# Mutating a minibinder against an ArnR1-like winged helix-turn-helix protein

The target was an ArnR1-like winged helix-turn-helix domain-containing protein from Thermoprotei.

Target sequence: MWVLSSAVQVLLNRIKAPTEYEDDVVSKALILLAEKKLTRRQKEVLLKIYEIGSYKSMTGLARKIAKELDIPLSTAKWYLKEFRDMMLLRGGTAEEKGVKCSLTPAGIIIAKYLKKVM

Starting binder: DKLEAAYKAVVKTAGKDDDKKFEKAAKAFEKELKKQGDKVLTKYMVKLQGEYSDVKKNKKPGDKEADRALKRYEKLIKIILRLLMAQ

Computed backbone of the complex, before any changes:
């Protein structure tokens, strides 16, 4: 039944229990995701959002990302939409009035990891 | 949306002392997950991380429902990881 768990469990076991906060299976799973599934460009954008923190709107954040990384605005908007679809980013939309655009707790866990290894 | 309904069913049953009901919900959830790409799989792993964190933060010693839910959420997260690694 759980045939996958031996391979996945081996990978999870290689992520050592550091002295840092968030040493559980869930945090390790998010770190493994970042290592295996995020492109280098996605990692760079996510880390930049972490450095910026929160912003009033998603569009405003996209403009700031585009300027700081010297990429087209449409490209920055595409990255932010991808992160929102993955629930790594939230807020800053008309549907979420008064909620600033910022990384979710999962996004912060990944970004903290990326800051250490990039 | 079948995926979201299946997700709600696993969350509803995760703490229950009814392995058969949870496993039925988990199988339905996995069936719907297998139809998804990386973005949706990531979305649901993050949703499960949120549920896990909420239960863990509020758990008191001896809370068997919470212990059961935590172990079952770990199982579901590992299922999603397997699907992500297979793509």
């Amino acid at each position: 039944m759980w045939v996958l768990s031996s391979a996945v469990q081996v990978l999870l076991n290689r992520i050592k229990a550091p002295t840092e906060y968030e040493d559980d299976v869930v945090s390790k799973a998010l770190i493994l995701l970042a290592e295996k599934k995020l492109t280098r460009r996605q990692k760079e954008v996510l880390l930049k959002i972490y450095e910026i923190g929160s912003y009033k709107s998603m569009t405003g954040l996209a403009r700031k990302i585009a300027k700081e990384l010297d990429i087209p605005l449409s490209t920055a908007k595409w990255y932010l939409k991808e992160f929102r679809d993955m629930m790594l980013l939230r807020g800053g939309t008309a549907e979420e009035k008064g909620v600033k655009c910022s990384l979710t707790p999962a996004g912060i866990i990944i970004a903290k990891y990326l800051k250490k290894v990039m | 949306d079948k995926l979201e309904a299946a997700y709600k069913a696993v969350v509803k049953t995760a703490g229950k002392d009814d392995d058969k009901k949870f496993e039925k919900a988990a199988k339905a959830f996995e069936k719907e997950l297998k139809k998804q790409g990386d973005k949706v799989l990531t979305k649901y792993m993050v949703k499960l991380q949120g549920e896990y964190s909420d239960v863990k933060k509020n758990k008191k010693p001896g809370d068997k429902e919470a212990d059961r839910a935590l172990k079952r959420y770990e199982k579901l997260i590992k299922i999603i990881l397997r699907l992500l690694m297979a793509q």

All structures and binding outcomes here are predictions from modeled interfaces, not measurements.

## 1. T42V

T42V was disfavored by the calculation. In the starting design, T42 on binder helix 3 packed against target L33 and M86. Valine is nearly the same shape, with a methyl in place of the hydroxyl, yet the variant could not be placed on the target with confidence. The hydroxyl may have mattered, although the contacts did not show how.

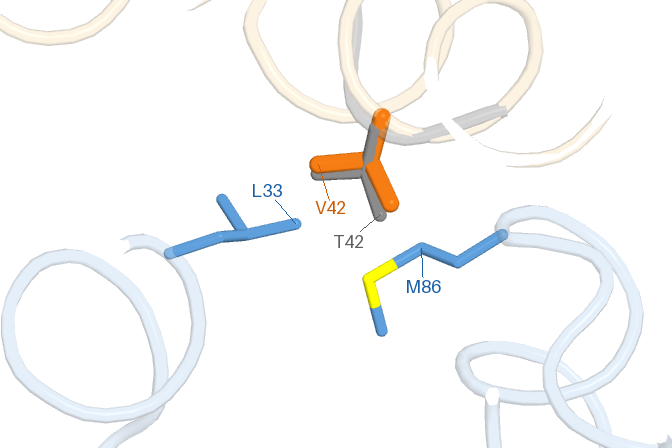
Binder mutation T42V beside target L33 and M86, with the old side chain gray, the new one orange and target residues blue, as in all the close-ups. Here and below, any dashes link polar atoms that lie close in one sampled model; the text goes by what most predictions agree on, which may be fewer bonds.

## 2. L81I

Predicted affinity decreased sharply with L81I. L81, on binder helix 4, had sat among target V8, L12, A29 and L32, and the isoleucine variant gave no reliable binding mode. Isoleucine is similarly hydrophobic but branches closer to the backbone, so this patch probably selected for shape as well as nonpolar character.

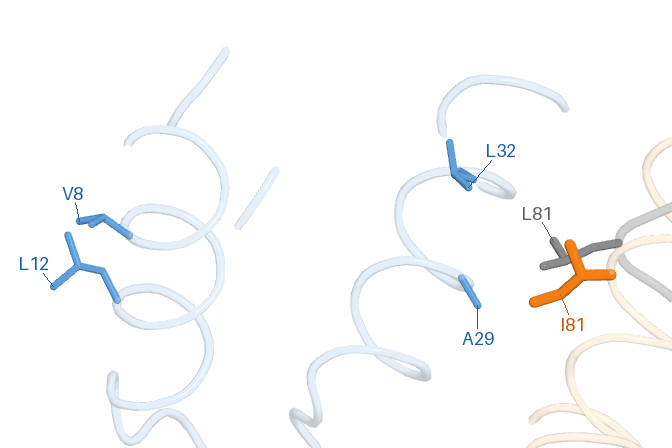
Binder mutation L81I with target V8, L12, A29 and L32.

## 3. K78L

K78L was predicted to bind much more tightly, and it became the parent. The lysine on helix 4 had hydrogen-bonded to target Q9, whereas leucine packed against target L4 and V25. Elsewhere, binder M45 picked up target L30 and binder L84 picked up target L33, while binder E74 lost touch with target V25. Covering hydrophobic surface with a nonpolar side chain was apparently worth more than the hydrogen bond.

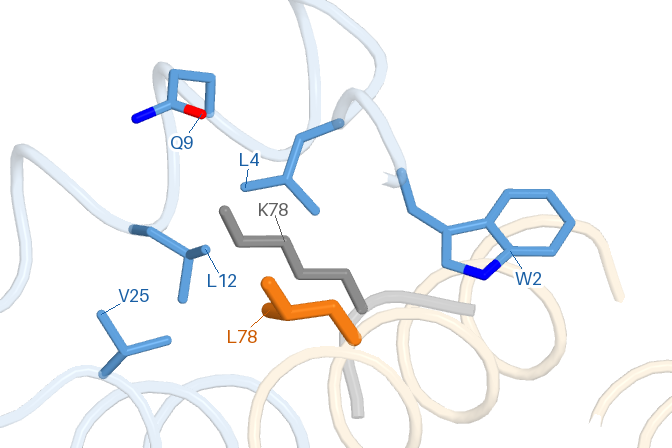
Binder mutation K78L among target W2, L4, Q9, L12 and V25.

## 4. L78M

L78M underperformed the new parent in silico, so leucine stayed. Methionine gave up target L4 and V25 and lay against target L12 instead. Being hydrophobic did not seem to be enough: the branched leucine probably fitted this surface better than a longer, more flexible chain.

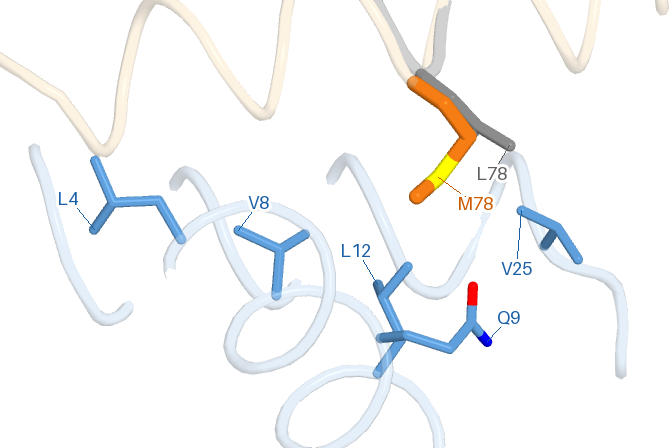
Binder mutation L78M among target L4, V8, Q9, L12 and V25.

## 5. R82Q

R82Q was predicted to stabilize the complex and was carried forward with K78L. In the parent, this helix 4 arginine only grazed target W2. Glutamine settled against target W2, L4 and S5, hydrogen-bonding to the backbone of V3 and S5 and to the S5 side chain. Binder L78 also gained contact with target W2. An amide can both donate and accept hydrogen bonds, which likely suited the exposed polar groups of the target's N-terminal loop.

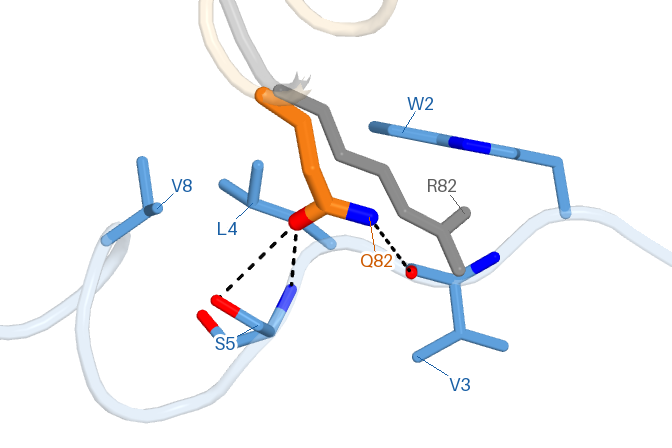
Binder mutation R82Q beside target W2, V3, L4, S5 and V8.

## 6. I79R

The I79R variant was predicted to bind more weakly and was dropped. Arginine still lay against target W2, as the helix 4 isoleucine had, but its neighbors changed. Binder L78 lost that tryptophan, and binder Q82 lost its hydrogen bonds to the backbone and side chain of target S5. The long, charged side chain may have disturbed how the N-terminal loop sat on the helix.

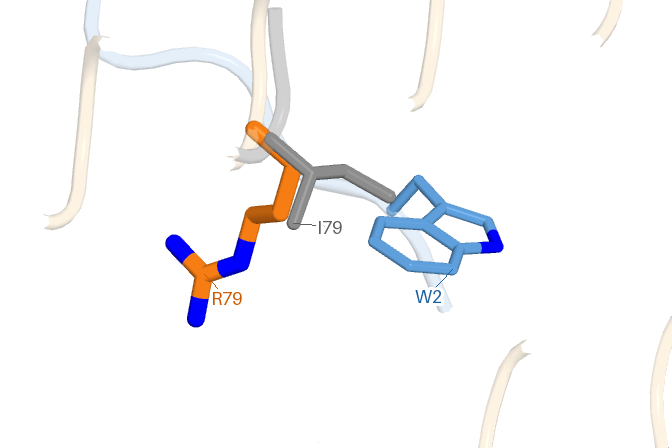
Binder mutation I79R next to target W2.

## 7. Q49D

The calculation strongly disfavored Q49D. Q49, on helix 3, had packed against target V26 and L30, and with aspartate there the model no longer arrived at a trustworthy complex. A short carboxylate is costly to strip of water, and these nonpolar target residues would probably have offered it nothing in return.

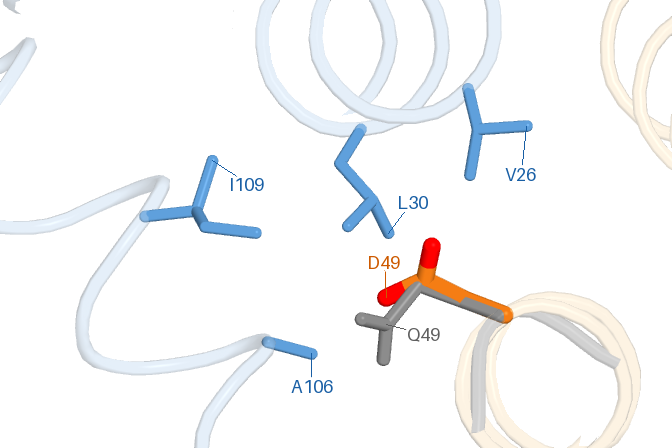
Binder mutation Q49D, with the variant laid onto the parent's pose, near target V26, L30, A106 and I109.

## 8. T42S

T42S caused a large decrease in predicted affinity. Serine kept the contact with target L33 but no longer reached target M86. Binder K39 also lost M86, and farther away binder L78 and Q82 came off target W2. Since valine had kept the branching and serine the hydroxyl, and both fared worse, the position seemed to need both features of threonine.

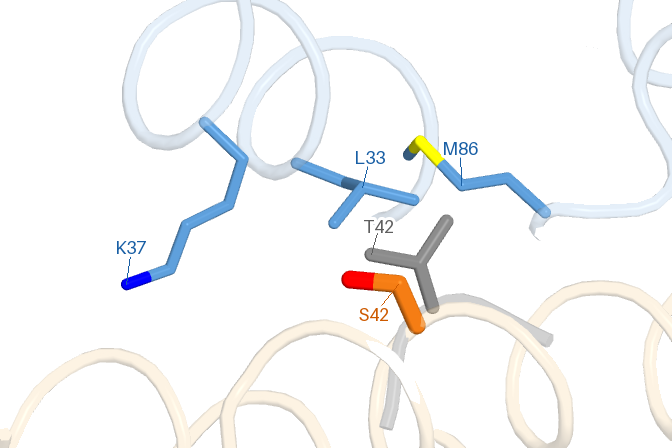
Binder mutation T42S with target L33, K37 and M86.

## 9. L84A

L84A outperformed the parent in silico and joined K78L and R82Q. Near the end of helix 4, leucine had packed against target L33 and K37. Alanine lost that packing but kept the backbone hydrogen bond to K37. Binder L81 and M85 now reached target L33, and binder K43 reached target M86, while binder T42 lost target L33 and binder Q49 lost target L30. Removing bulk may have let the helices seat more comfortably, though this mixed exchange of contacts did not settle the cause.

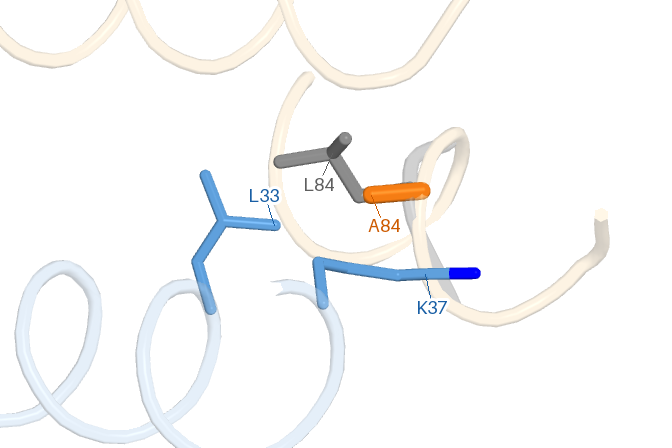
Binder mutation L84A beside target L33 and K37.

## 10. K47V

K47V left predicted affinity essentially unchanged, and the parent was retained. Both lysine and valine at this helix 3 position rested on target M87. The lysine presumably contributed through its aliphatic stem, which valine could replace, with little role for the charge.

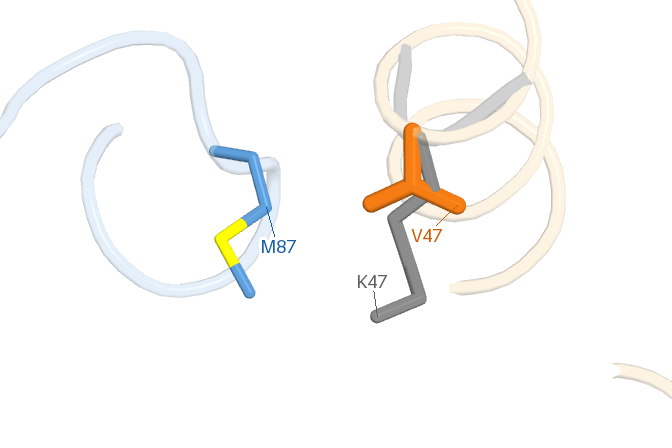
Binder mutation K47V next to target M87.

## 11. Q49F

The calculation neither favored nor disfavored Q49F, so it was not adopted. Glutamine in this parent packed only on target V26, while phenylalanine extended to target L30, A106 and I109 as well. The contacts did not explain why that broader coverage brought no gain. Taken with Q49D, the result suggested that the site accepted neutral side chains, polar or aromatic, but not a short acidic one.

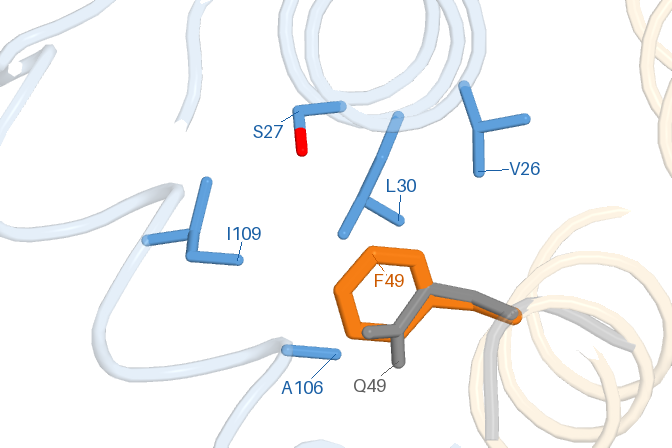
Binder mutation Q49F among target V26, S27, L30, A106 and I109.

## 12. D38W

D38W was predicted to bind about as tightly as the parent and was not kept. The helix 3 aspartate had formed a salt bridge with target K37, which tryptophan traded for packing on target L33, K37, L38 and M86. Binder T42 and A84 regained target L33, and binder Q87 made a backbone hydrogen bond to target K37. Against that, binder K39 lost its salt bridge to target D85, and binder M85 lost target L33. The new packing and the lost ion pairs may have roughly canceled.

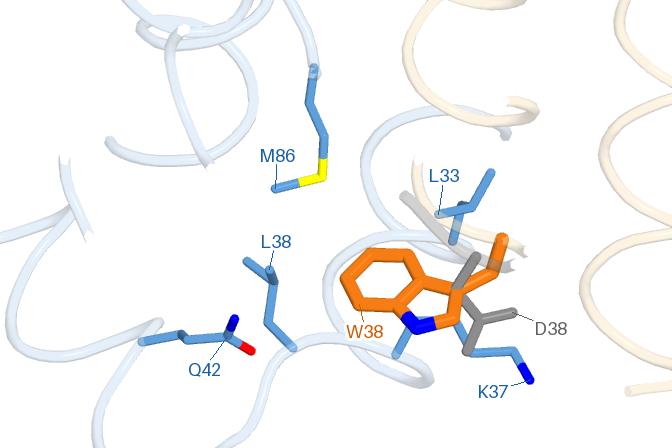
Binder mutation D38W with target L33, K37, L38, Q42 and M86.

## 13. L78G

L78G was predicted to destabilize the complex, and leucine again stayed. It had packed against target W2, L4 and V25, whereas glycine merely brushed W2 and L4. Binder I79 and Q82 also lost target W2, and Q82 lost its hydrogen bond to the side chain of target S5. Leucine thus appeared to help hold the N-terminal loop against its neighbors, and glycine's poor helix propensity may have added to the cost.

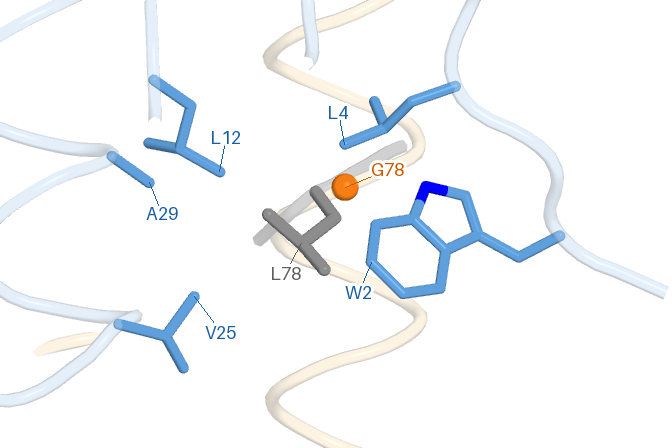
Binder mutation L78G among target W2, L4, L12, V25 and A29.

## 14. Y7F

Y7F performed on a par with the parent in silico and was set aside. Neither aromatic residue at this helix 1 position made lasting contact with the target, so the tyrosine hydroxyl presumably had no part in the interface.

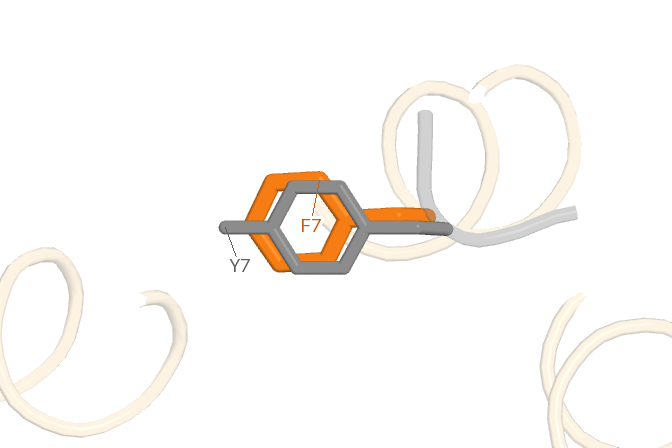
Binder mutation Y7F, with no target residue close enough to be drawn.

## 15. D38E

Predicted affinity held steady with D38E, and aspartate remained. Glutamate preserved both the packing and the salt bridge with target K37, and binder T42 regained target L33. The flexible target lysine could probably accommodate either length of acid.

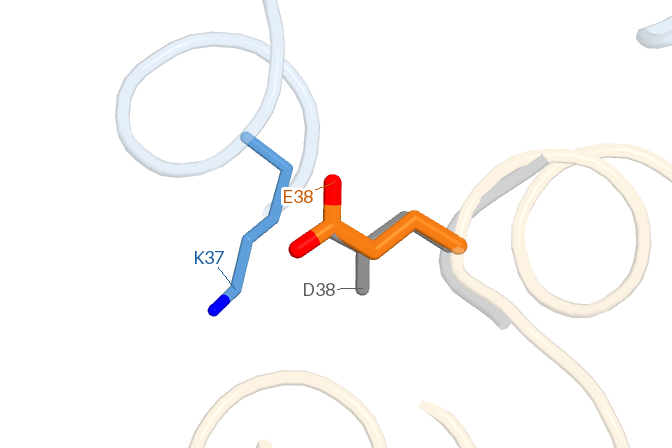
Binder mutation D38E next to target K37.

## 16. E74K

E74K made no appreciable difference to predicted binding, so the parent stood. Glutamate on helix 4 had lain against target V25. Lysine touched both V25 and V26, while the salt bridge between binder K56 and target D24 disappeared. The extra packing may have offset that loss, or neither may have mattered much.

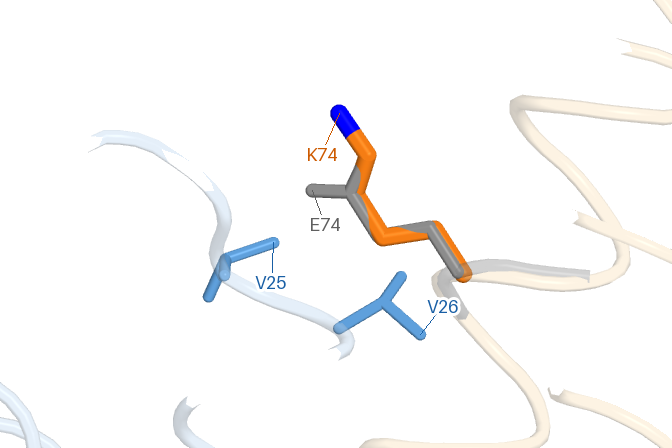
Binder mutation E74K beside target V25 and V26.

## The resulting design

The best design was K78L+R82Q+L84A, with all its mutations on helix 4. It was predicted to bind much more tightly than the starting binder, and its interface was modeled with confidence.

Final binder: DKLEAAYKAVVKTAGKDDDKKFEKAAKAFEKELKKQGDKVLTKYMVKLQGEYSDVKKNKKPGDKEADRALKRYEKLILIILQLAMAQ

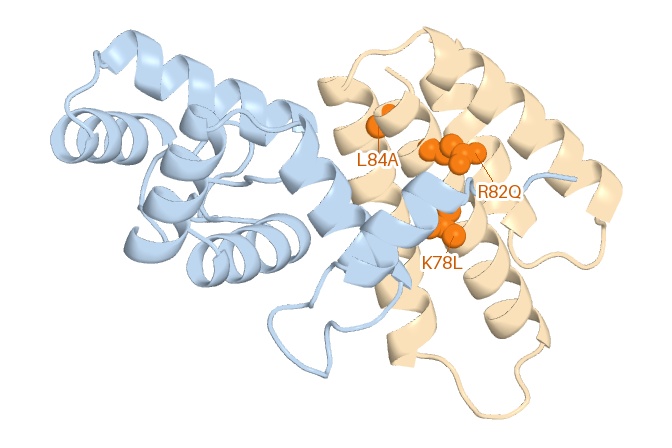
The whole final complex, with the target pale blue, the binder pale orange and the side chains that differ from the start as orange spheres.

## What the predictions favored

The target offered a largely hydrophobic face to binder helices 3 and 4, and the predictions favored specific shapes on it. These were leucine at binder position 81, against target V8, L12, A29, L32 and L33; leucine at 78, against target W2, L4 and V25; and threonine at 42, beside target M86. The target's N-terminal loop was best served by a hydrogen-bonding glutamine at binder position 82, with isoleucine at 79. At 84, a small alanine that kept the backbone hydrogen bond to target K37 was preferred to leucine.

Other binder positions were more forgiving. Position 49 accepted glutamine or phenylalanine, 38 an acid or tryptophan, 47 lysine or valine, and 74 either charge. Binder M45, V46 and M85 added nonpolar packing, and K39 paired with target E82 and D85, but these were never varied.

The calculations argued against aspartate at binder position 49, arginine at 79, and lysine, methionine or glycine at 78. They also argued against treating similar residues as interchangeable on this face: isoleucine did not stand in for L81, nor valine or serine for T42.